The starting design is a 71-residue minibinder whose three helices lie against a HEPN domain from Clostridia. All structures and effects on binding are computed estimates, and none has been tested by experiment.

Target sequence: MDNEKRQALSKYRMEQSEETLKAARMCLDNKLLKDCINRCYYVAFYAVKAVLAIEGTDFKRHKDAIAYFNKTYVASGKFPRDVGKLLGRLKTVREDSDYSEFYIASLEDATKQYEAACFIKNEIEKYLEENNDLKM

Starting design: NEEREEVKEESAAIEAFLSGLTDEQLKRLIPFLDEMLRKYPFSGPDVDVIMRLGVAAERRLRRREARRAAQ

Co-folded model of the target and the binder:
Amino acid sequence: MDNEKRQALSKYRMEQSEETLKAARMCLDNKLLKDCINRCYYVAFYAVKAVLAIEGTDFKRHKDAIAYFNKTYVASGKFPRDVGKLLGRLKTVREDSDYSEFYIASLEDATKQYEAACFIKNEIEKYLEENNDLKM
Amino acid sequence: NEEREEVKEESAAIEAFLSGLTDEQLKRLIPFLDEMLRKYPFSGPDVDVIMRLGVAAERRLRRREARRAAQ
Repeated sequence: MDNEKRQALSKYRMEQSEETLKAARMCLDNKLLKDCINRCYYVAFYAVKAVLAIEGTDFKRHKDAIAYFNKTYVASGKFPRDVGKLLGRLKTVREDSDYSEFYIASLEDATKQYEAACFIKNEIEKYLEENNDLKM
Repeated sequence: NEEREEVKEESAAIEAFLSGLTDEQLKRLIPFLDEMLRKYPFSGPDVDVIMRLGVAAERRLRRREARRAAQ
């Protein structure tokens, strides 16, 4: 995939992330807590995929994309370690919300996940602006 | 699917472990797990388990505190 197509895909992924964040906020405001939690994960996941799109990297499984991102971008110091921690928390809480019989969504959990999604999206936006010619 | 069953099994084991802890033990466990996450490579093994354990511990402590406040 050529560089122009990589930049376009990255921009599309960031747009998906922004649209999902708006939906997550609506879910939070209406106390649709599990829906908020799920969407907050996807806010961050789409933003991660936007970074991977710049280098032309794609993965079938979510866990592989996240592991690669953490190793290549967070462990290397390109992002603060809080990005990796909060991304892992978003993934874990979403999995528990979807699959665990012991999980009960709370407003506190949903609020924390929304804040984490915002933080990760903002850090990735800064990274993309600093490290390519994206003009938003 | 396979991912769903893995999460269920892991969550059940975590809840069983946490059920035997006092509030004081939970309060000590949480910052210990945070310290481990600071030191662990994010691509290393068991990061997901450590994260899930921390989330469950926080949730359990919050529930116990809420029950006492309601009494």

Binder helix 3 forms the center of the interface. Its M51 and V55 rest on the target helix spanning K85 to V93, while D48, R52, E58 and R62 form salt bridges to target K91, E95/D96, R89 and E108/D109, respectively. On one flank, binder helix 1 meets target Y99 and F102. On the other, D34 of binder helix 2 pairs with target K85, and the following loop reaches target N70, K71 and R81.

## Mutant 1: D34T/R63N

If the binder takes on D34T/R63N, its engagement with the target is predicted to be impaired. Threonine cannot keep the salt bridge from binder position 34 to target K85, whereas R63 of binder helix 3 has no stable contact to lose. The missing charge is the likelier cause, but the mutant cannot be placed reliably on the target. The starting design remains the current lead.

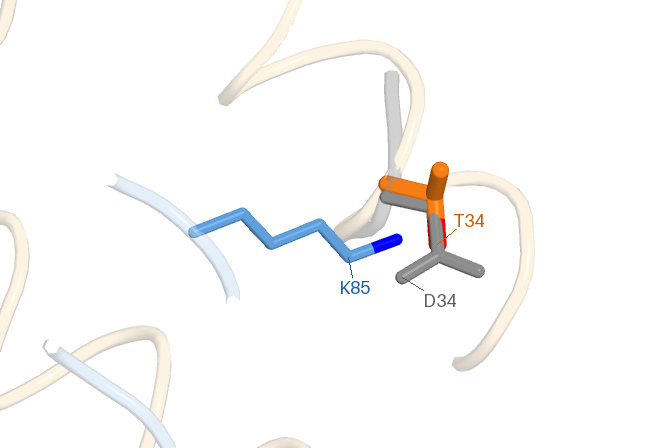
D34T beside target K85, with the mutant overlaid on the earlier pose, the old side chain gray, the new one orange and the target residue blue. Dashes in these pictures mark polar contacts in a single prediction; the description keeps to bonds found in a majority of the models.

## Mutant 2: F42D/R52Q/R62M

Judged against the current lead, F42D/R52Q/R62M confers greatly diminished predicted binding. In the lead, binder loop residue F42 lies against target N70, R81, G84 and K85, and the helix 3 arginines pair with target E95, D96, E108 and D109. No dependable pose emerges for the mutant. Losing both aromatic packing and complementary charge is a plausible cause, and the mutations are dropped.

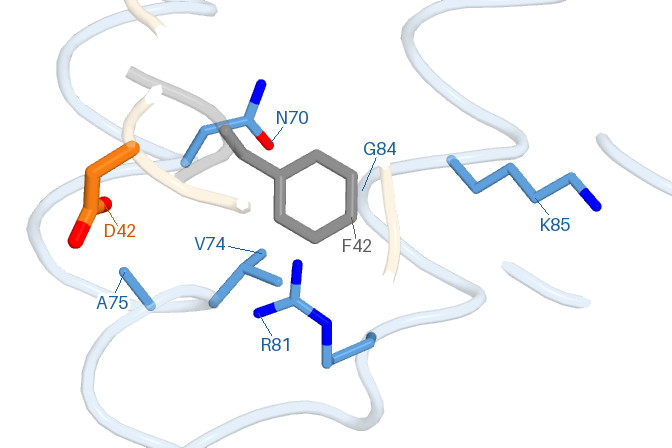
F42D overlaid on the earlier pose, near target N70, R81, G84 and K85.

## Mutant 3: E6R/V7I/A56S

In the model, E6R/V7I/A56S appears to leave the binder better at binding the target. In binder helix 1, I7 meets target E95 and Y99 as valine does, and R6 has no consistent partner. S56 in binder helix 3 just grazes target D96. Elsewhere, binder S43 gains packing with target A67, and binder L37 loses its backbone hydrogen bond to target R81. No single mutation can be credited, and all three pass into the current lead.

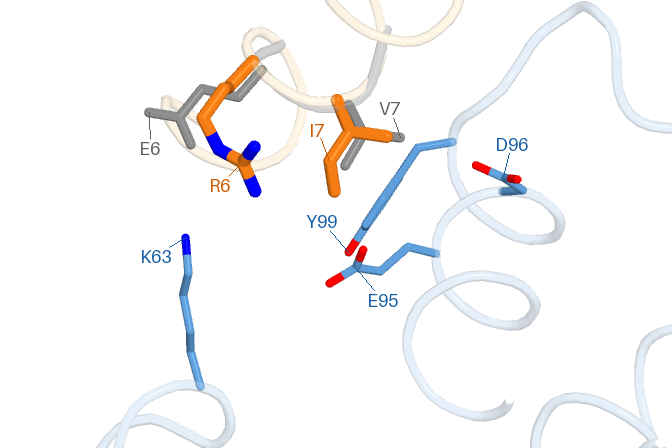
V7I and E6R with target K63, E95, D96 and Y99.

## Mutant 4: R4E/I7V

With R4E/I7V, the modeled association with the target seems to improve. Both helix 1 positions keep their partners: E4 lies against target Y99, and the restored V7 against target E95 and Y99. Binder R6 now forms a salt bridge with target E95, although it also approaches the positive target K91. The new pairing may contribute, and isoleucine at position 7 is evidently dispensable. This mutant becomes the current lead.

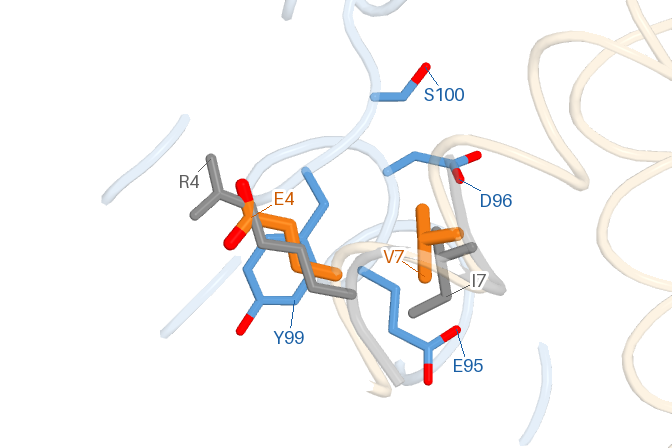
I7V and R4E with target E95, D96, Y99 and S100.

## Mutant 5: V7L/D34N/R59H

For V7L/D34N/R59H, binding is expected to decrease sharply relative to the current lead. In the lead, binder V7 contacts target E95 and Y99, binder D34 pairs with target K85, and R59 of binder helix 3 bridges to target D96 while leaning on target Y103. Asparagine is neutral and histidine mostly so, which probably costs these salt bridges. The mutant's position on the target is uncertain, and it is set aside.

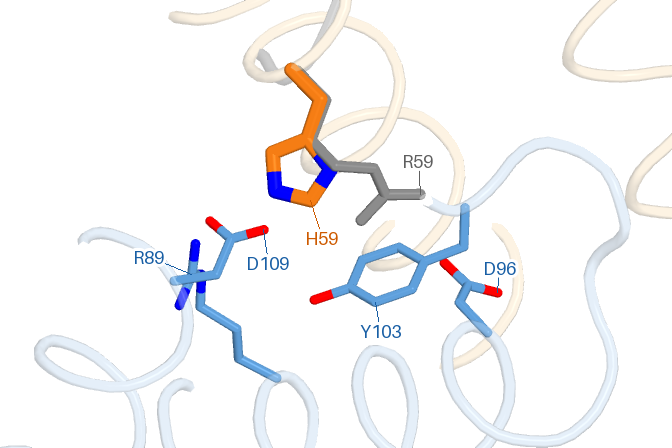
R59H overlaid on the earlier pose, with target R89, D96, Y103 and D109.

## Mutant 6: E9R/R28V/K39L

When E9R/R28V/K39L is made, predicted binding goes up. Binder positions 9 (helix 1) and 28 (helix 2) make no lasting target contact before or after, and position 39 (helix 2) only brushes target R81 in either form. New packing appears elsewhere, between binder V7, A12 and D34 and target S100, F102 and K85, respectively. The mutated residues' own contacts do not explain the gain, which may reflect a subtle reseating of the helices. All three mutations join the current lead.

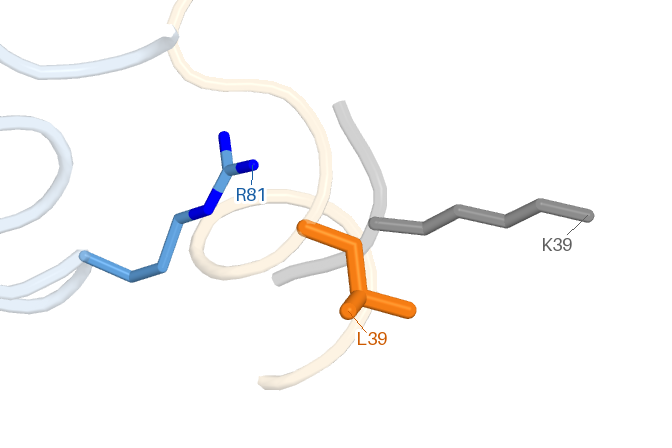
K39L beside target R81.

## Mutant 7: S11A/S43T/M51Q

If the binder takes on S11A/S43T/M51Q, its engagement is expected to be impaired. A11 in helix 1 gives up a hydrogen bond to target S100, and T43 in the loop loses one to target N70 while staying against target A67. Binder Q51 still covers target G88, R89 and T92, but trades packing with target K85 for a hydrogen bond to its backbone. The lost serine bonds and the added polarity at a packed site could each contribute. The lead is unchanged.

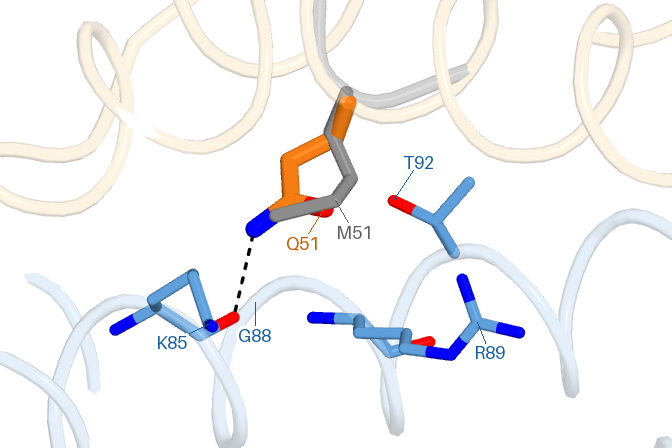
M51Q with target K85, G88, R89 and T92.

## Mutant 8: E15Q/D34L

Judged against the current lead, E15Q/D34L confers much weaker predicted binding. In the lead, E15 of binder helix 1 rests on target F102, and binder D34 both packs and pairs with target K85. Leucine offers bulk without the opposing charge. As with threonine and asparagine here, no trustworthy pose results, suggesting that the aspartate helps position the binder, although it is never mutated alone. Neither mutation is kept.

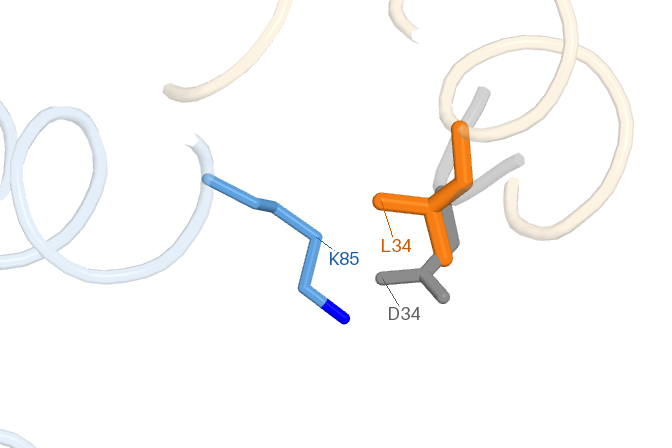
D34L overlaid on the earlier pose, beside target K85.

## Mutant 9: S43I/V55Y

In the model, S43I/V55Y appears to leave the binder far worse at binding. I43 loses the loop's contacts with target A67 and N70. In helix 3, V55 fits against target R89 and V93, whereas Y55 meets target V93 and Y103. The salt bridge from binder R59 to target D96 also disappears, as does the packing of binder D34 with target K85. The large ring may disturb the seating of helix 3. The current lead stands.

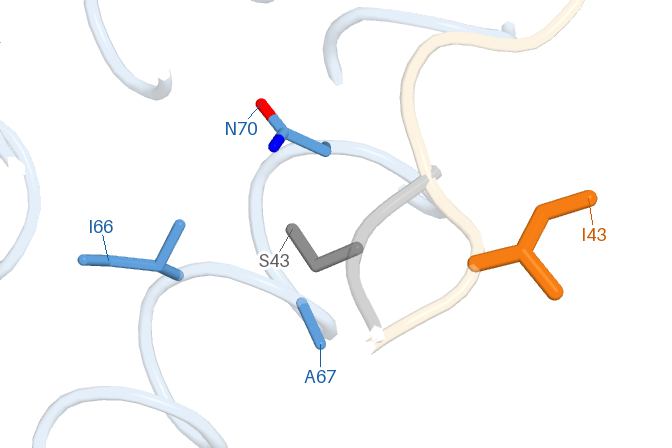
S43I with target I66, A67 and N70.

## Mutant 10: D48S/R52P

With D48S/R52P, the computed association seems to deteriorate severely. S48 loses the salt bridge to target K91. P52 keeps contact with target T92 but forfeits the arginine's bridges to target E95 and D96. Proline also lacks a backbone amide hydrogen and may distort helix 3. New contacts from binder R38 and F42 apparently do not compensate, and the mutant is dropped.

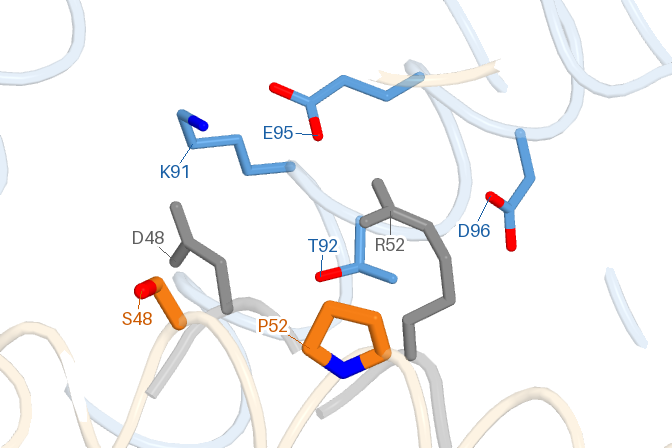
R52P and D48S with target K91, T92, E95 and D96.

## Mutant 11: S11A/L39K/R62E

For S11A/L39K/R62E, binding is expected to decrease relative to the current lead. A11 again loses the hydrogen bond to target S100, while K39 gains a backbone hydrogen bond to target R81. E62 pairs with target K112, but places negative charge beside target E108 and D109, the arginine's former partners. This mostly acidic patch probably suits a positive residue better, though S11A may share the cost. The lead is retained.

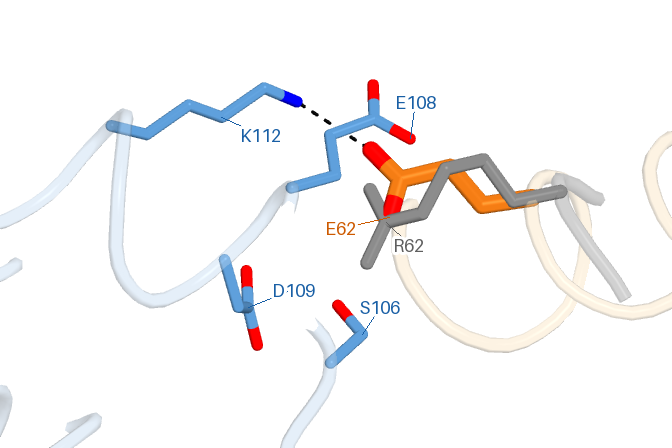
R62E with target S106, E108, D109 and K112.

## Mutant 12: L39D/M51W/R63W

When L39D/M51W/R63W is made, predicted binding goes down steeply. Binder position 39 stays marginal to target R81, and position 63 loses only glancing contact with target F102 and I104. W51 keeps target K85 and G88 but no longer meets target R89 or T92. A rigid indole probably fits the shallow surface over the glycine less well than flexible methionine does. None of the mutations is carried forward.

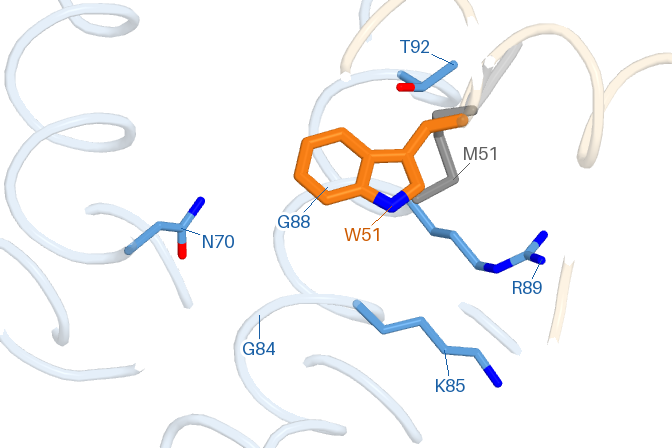
M51W with target residues including K85, G88, R89 and T92.

## Mutant 13: V7D/P41Y

If the binder takes on V7D/P41Y, its engagement is predicted to be strongly impaired. Y41 in the loop retains the proline's contacts with target V74, A75 and R81. D7, however, loses the valine's packing with target E95, Y99 and S100, and binder E4 also leaves target Y99. A carboxylate beside the acidic target E95, in place of a nonpolar group, plausibly loosens the start of helix 1. The current lead stays.

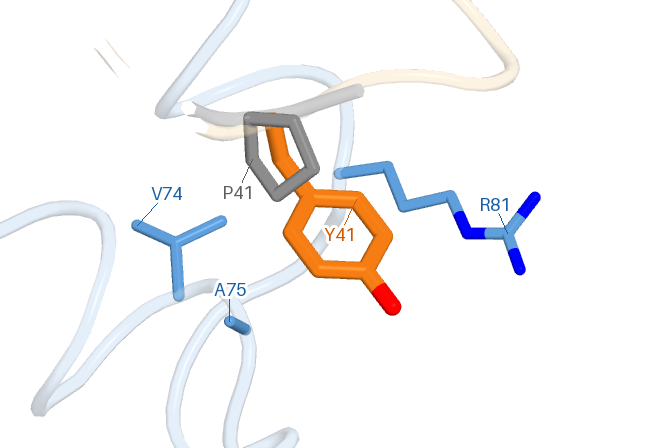
P41Y with target V74, A75 and R81.

## Mutant 14: A12K/S43L

Judged against the current lead, A12K/S43L confers essentially no change in predicted binding. K12 in helix 1 only skims target F102, where alanine packs, and L43 loses the serine's contacts with target A67 and N70. These contacts therefore look expendable, which points to V55Y as the likelier liability in mutant 9. The mutations are not adopted.

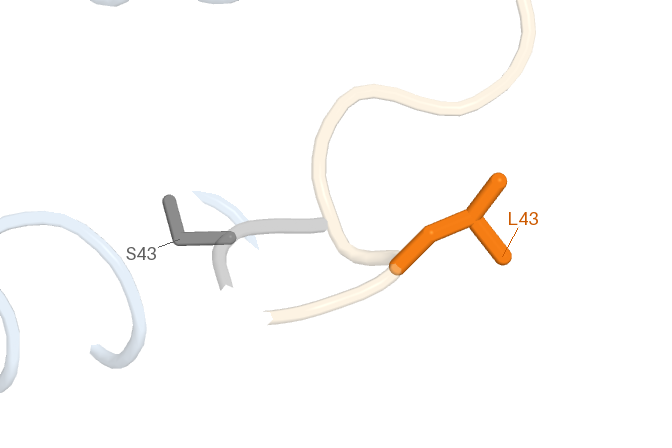
S43L with the old binder overlaid on the new pose and no target residue near enough to draw.

## Mutant 15: E15I/R38A/F42L

In the model, E15I/R38A/F42L appears to leave the binder worse at binding. I15 still meets target F102, A38 in helix 2 loses the arginine's packing with target K85, and position 42 moves from target A75 to target N70, R81 and G84. The binder gains backbone hydrogen bonds to target R81, but its V7 and S11 release target S100, and its A12 leaves target F102. It may be shifting toward the loop at the expense of helix 1. The lead is unchanged.

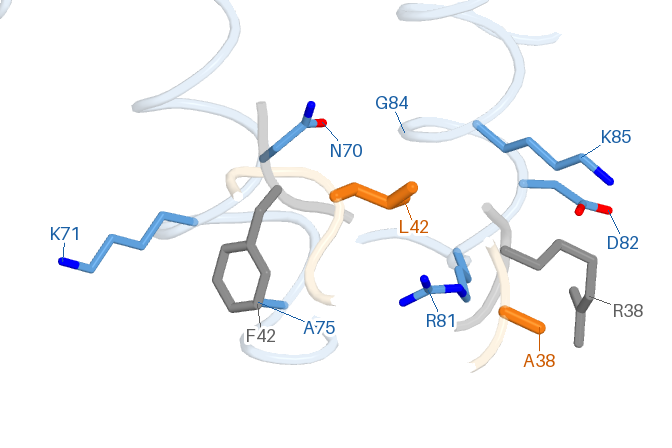
F42L and R38A with target residues including N70, A75, R81, G84 and K85.

## Mutant 16: S11M/E15L

With S11M/E15L, the modeled association seems to deteriorate. M11 exchanges the hydrogen bond to target S100 for packing with target D96, and L15 loses contact with target F102. Binder V7 and A12 also part from target S100 and F102, respectively. The longer side chain at position 11 may hold helix 1 away from this target loop. Neither mutation is kept.

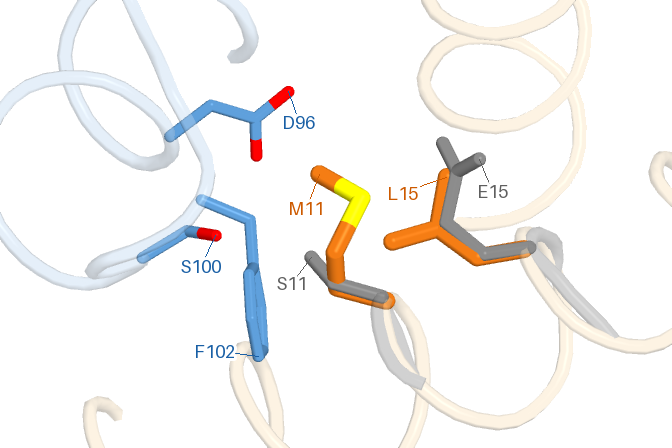
S11M and E15L with target D96, S100 and F102.

## Mutant 17: S11N/A12T/R62N

For S11N/A12T/R62N, binding is expected to fall below that of the current lead. N11 hydrogen-bonds to target D96 instead of target S100, and binder positions 12 and 15 both lose target F102. Short, neutral N62 scarcely reaches target E108, and the salt bridges to target E108 and D109 vanish. Losses on both helix 1 and helix 3 probably contribute, and the lead is retained.

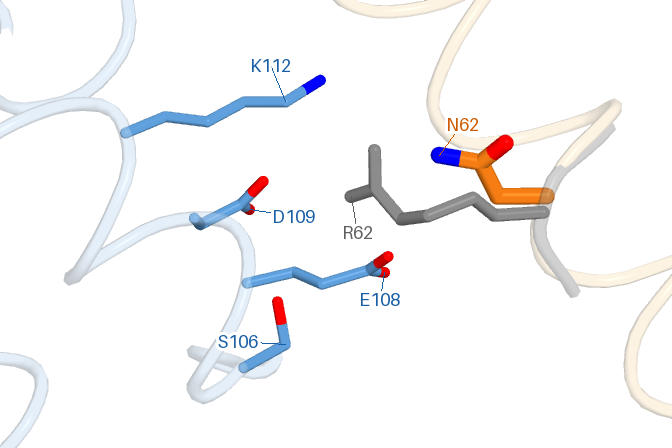
R62N with target S106, E108, D109 and K112.

## Mutant 18: A13E/F42E

When A13E/F42E is made, predicted binding stays about level. Position 13 of binder helix 1 has no regular target partner in either form. E42 gives up packing with target A75 and lightly touches target N70 and K71, while binder P41 gains a backbone hydrogen bond to target N70. The ring seems unnecessary in this background, hinting that the arginines matter more in mutant 2. The current lead stands.

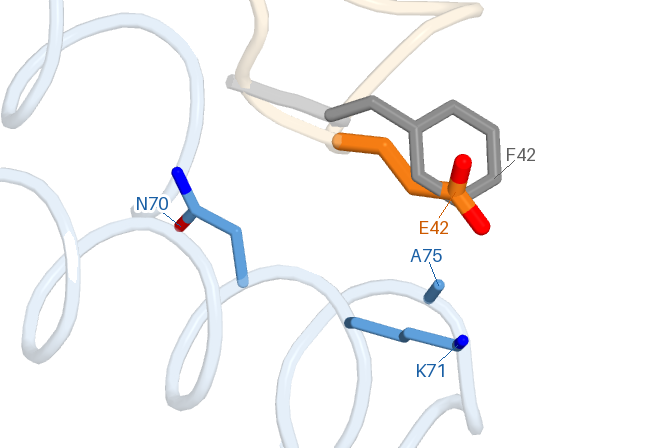
F42E with target N70, K71 and A75.

## Mutant 19: R6E/F42E/M51Q

If the binder takes on R6E/F42E/M51Q, its engagement is predicted to be impaired. E6 loses the salt bridge to target E95, E42 again leaves target A75, and Q51 again swaps packing with target K85 for a bond to its backbone. Because F42E is tolerated in mutant 18, R6E, M51Q or both are the likelier cause. The mutations are not carried forward.

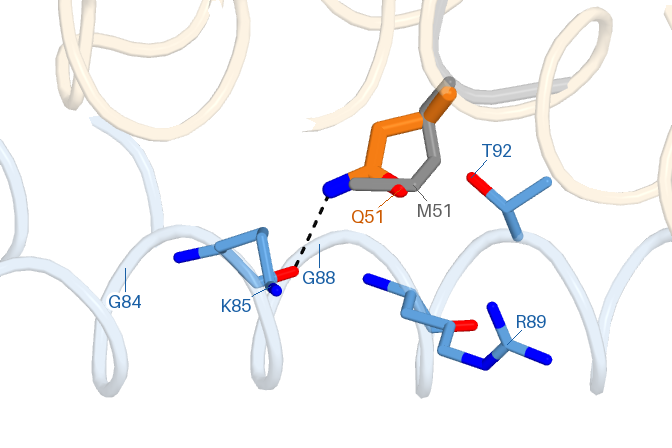
M51Q with target G84, K85, G88, R89 and T92.

## Final design and target preferences

The best design overall is mutant 6, which differs from the start by R4E/E6R/E9R/R28V/K39L/A56S. It is predicted to bind far better than the starting design, with a confidently modeled interface.

Final design: NEEEERVKRESAAIEAFLSGLTDEQLKVLIPFLDEMLRLYPFSGPDVDVIMRLGVSAERRLRRREARRAAQ

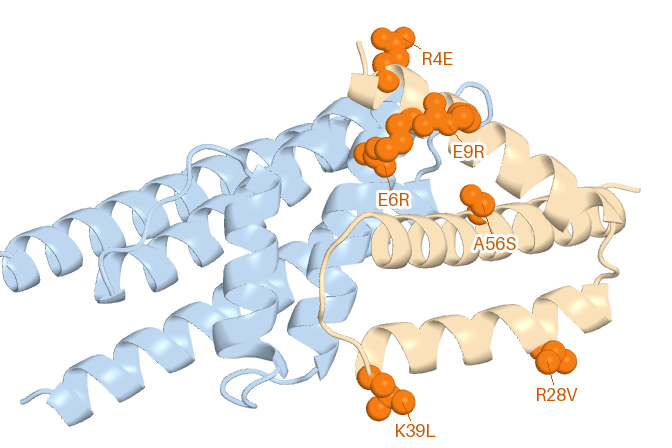
The final complex, with the target pale blue, the binder pale orange and side chains that differ from the start as orange spheres.

The predicted gains come from mutations at or beyond the edge of the interface, leaving its central residues intact. Since every mutant combines several mutations, preferences at single positions remain inferences.

On binder helix 3, the predictions favor flexible, nonpolar M51 over target G88 and compact V55 against target R89 and V93. Matched charges surround them: acidic binder residues at 48 and 58 for target K91 and R89, and arginines at 52, 59 and 62 for target E95, D96, E108 and D109. On binder helix 2, they favor aspartate at 34, opposite target K85. On binder helix 1, they favor arginine at 6 near target E95, valine or isoleucine at 7 against target Y99, and serine at 11 to hydrogen-bond with target S100. Binder positions 12, 13, 42 and 43 appear more tolerant.

The predictions disfavor neutralizing or reversing the binder's paired charges, large aromatics at 51 or 55, glutamine at 51, proline within helix 3, an acid at 7, and replacing the serine at 11.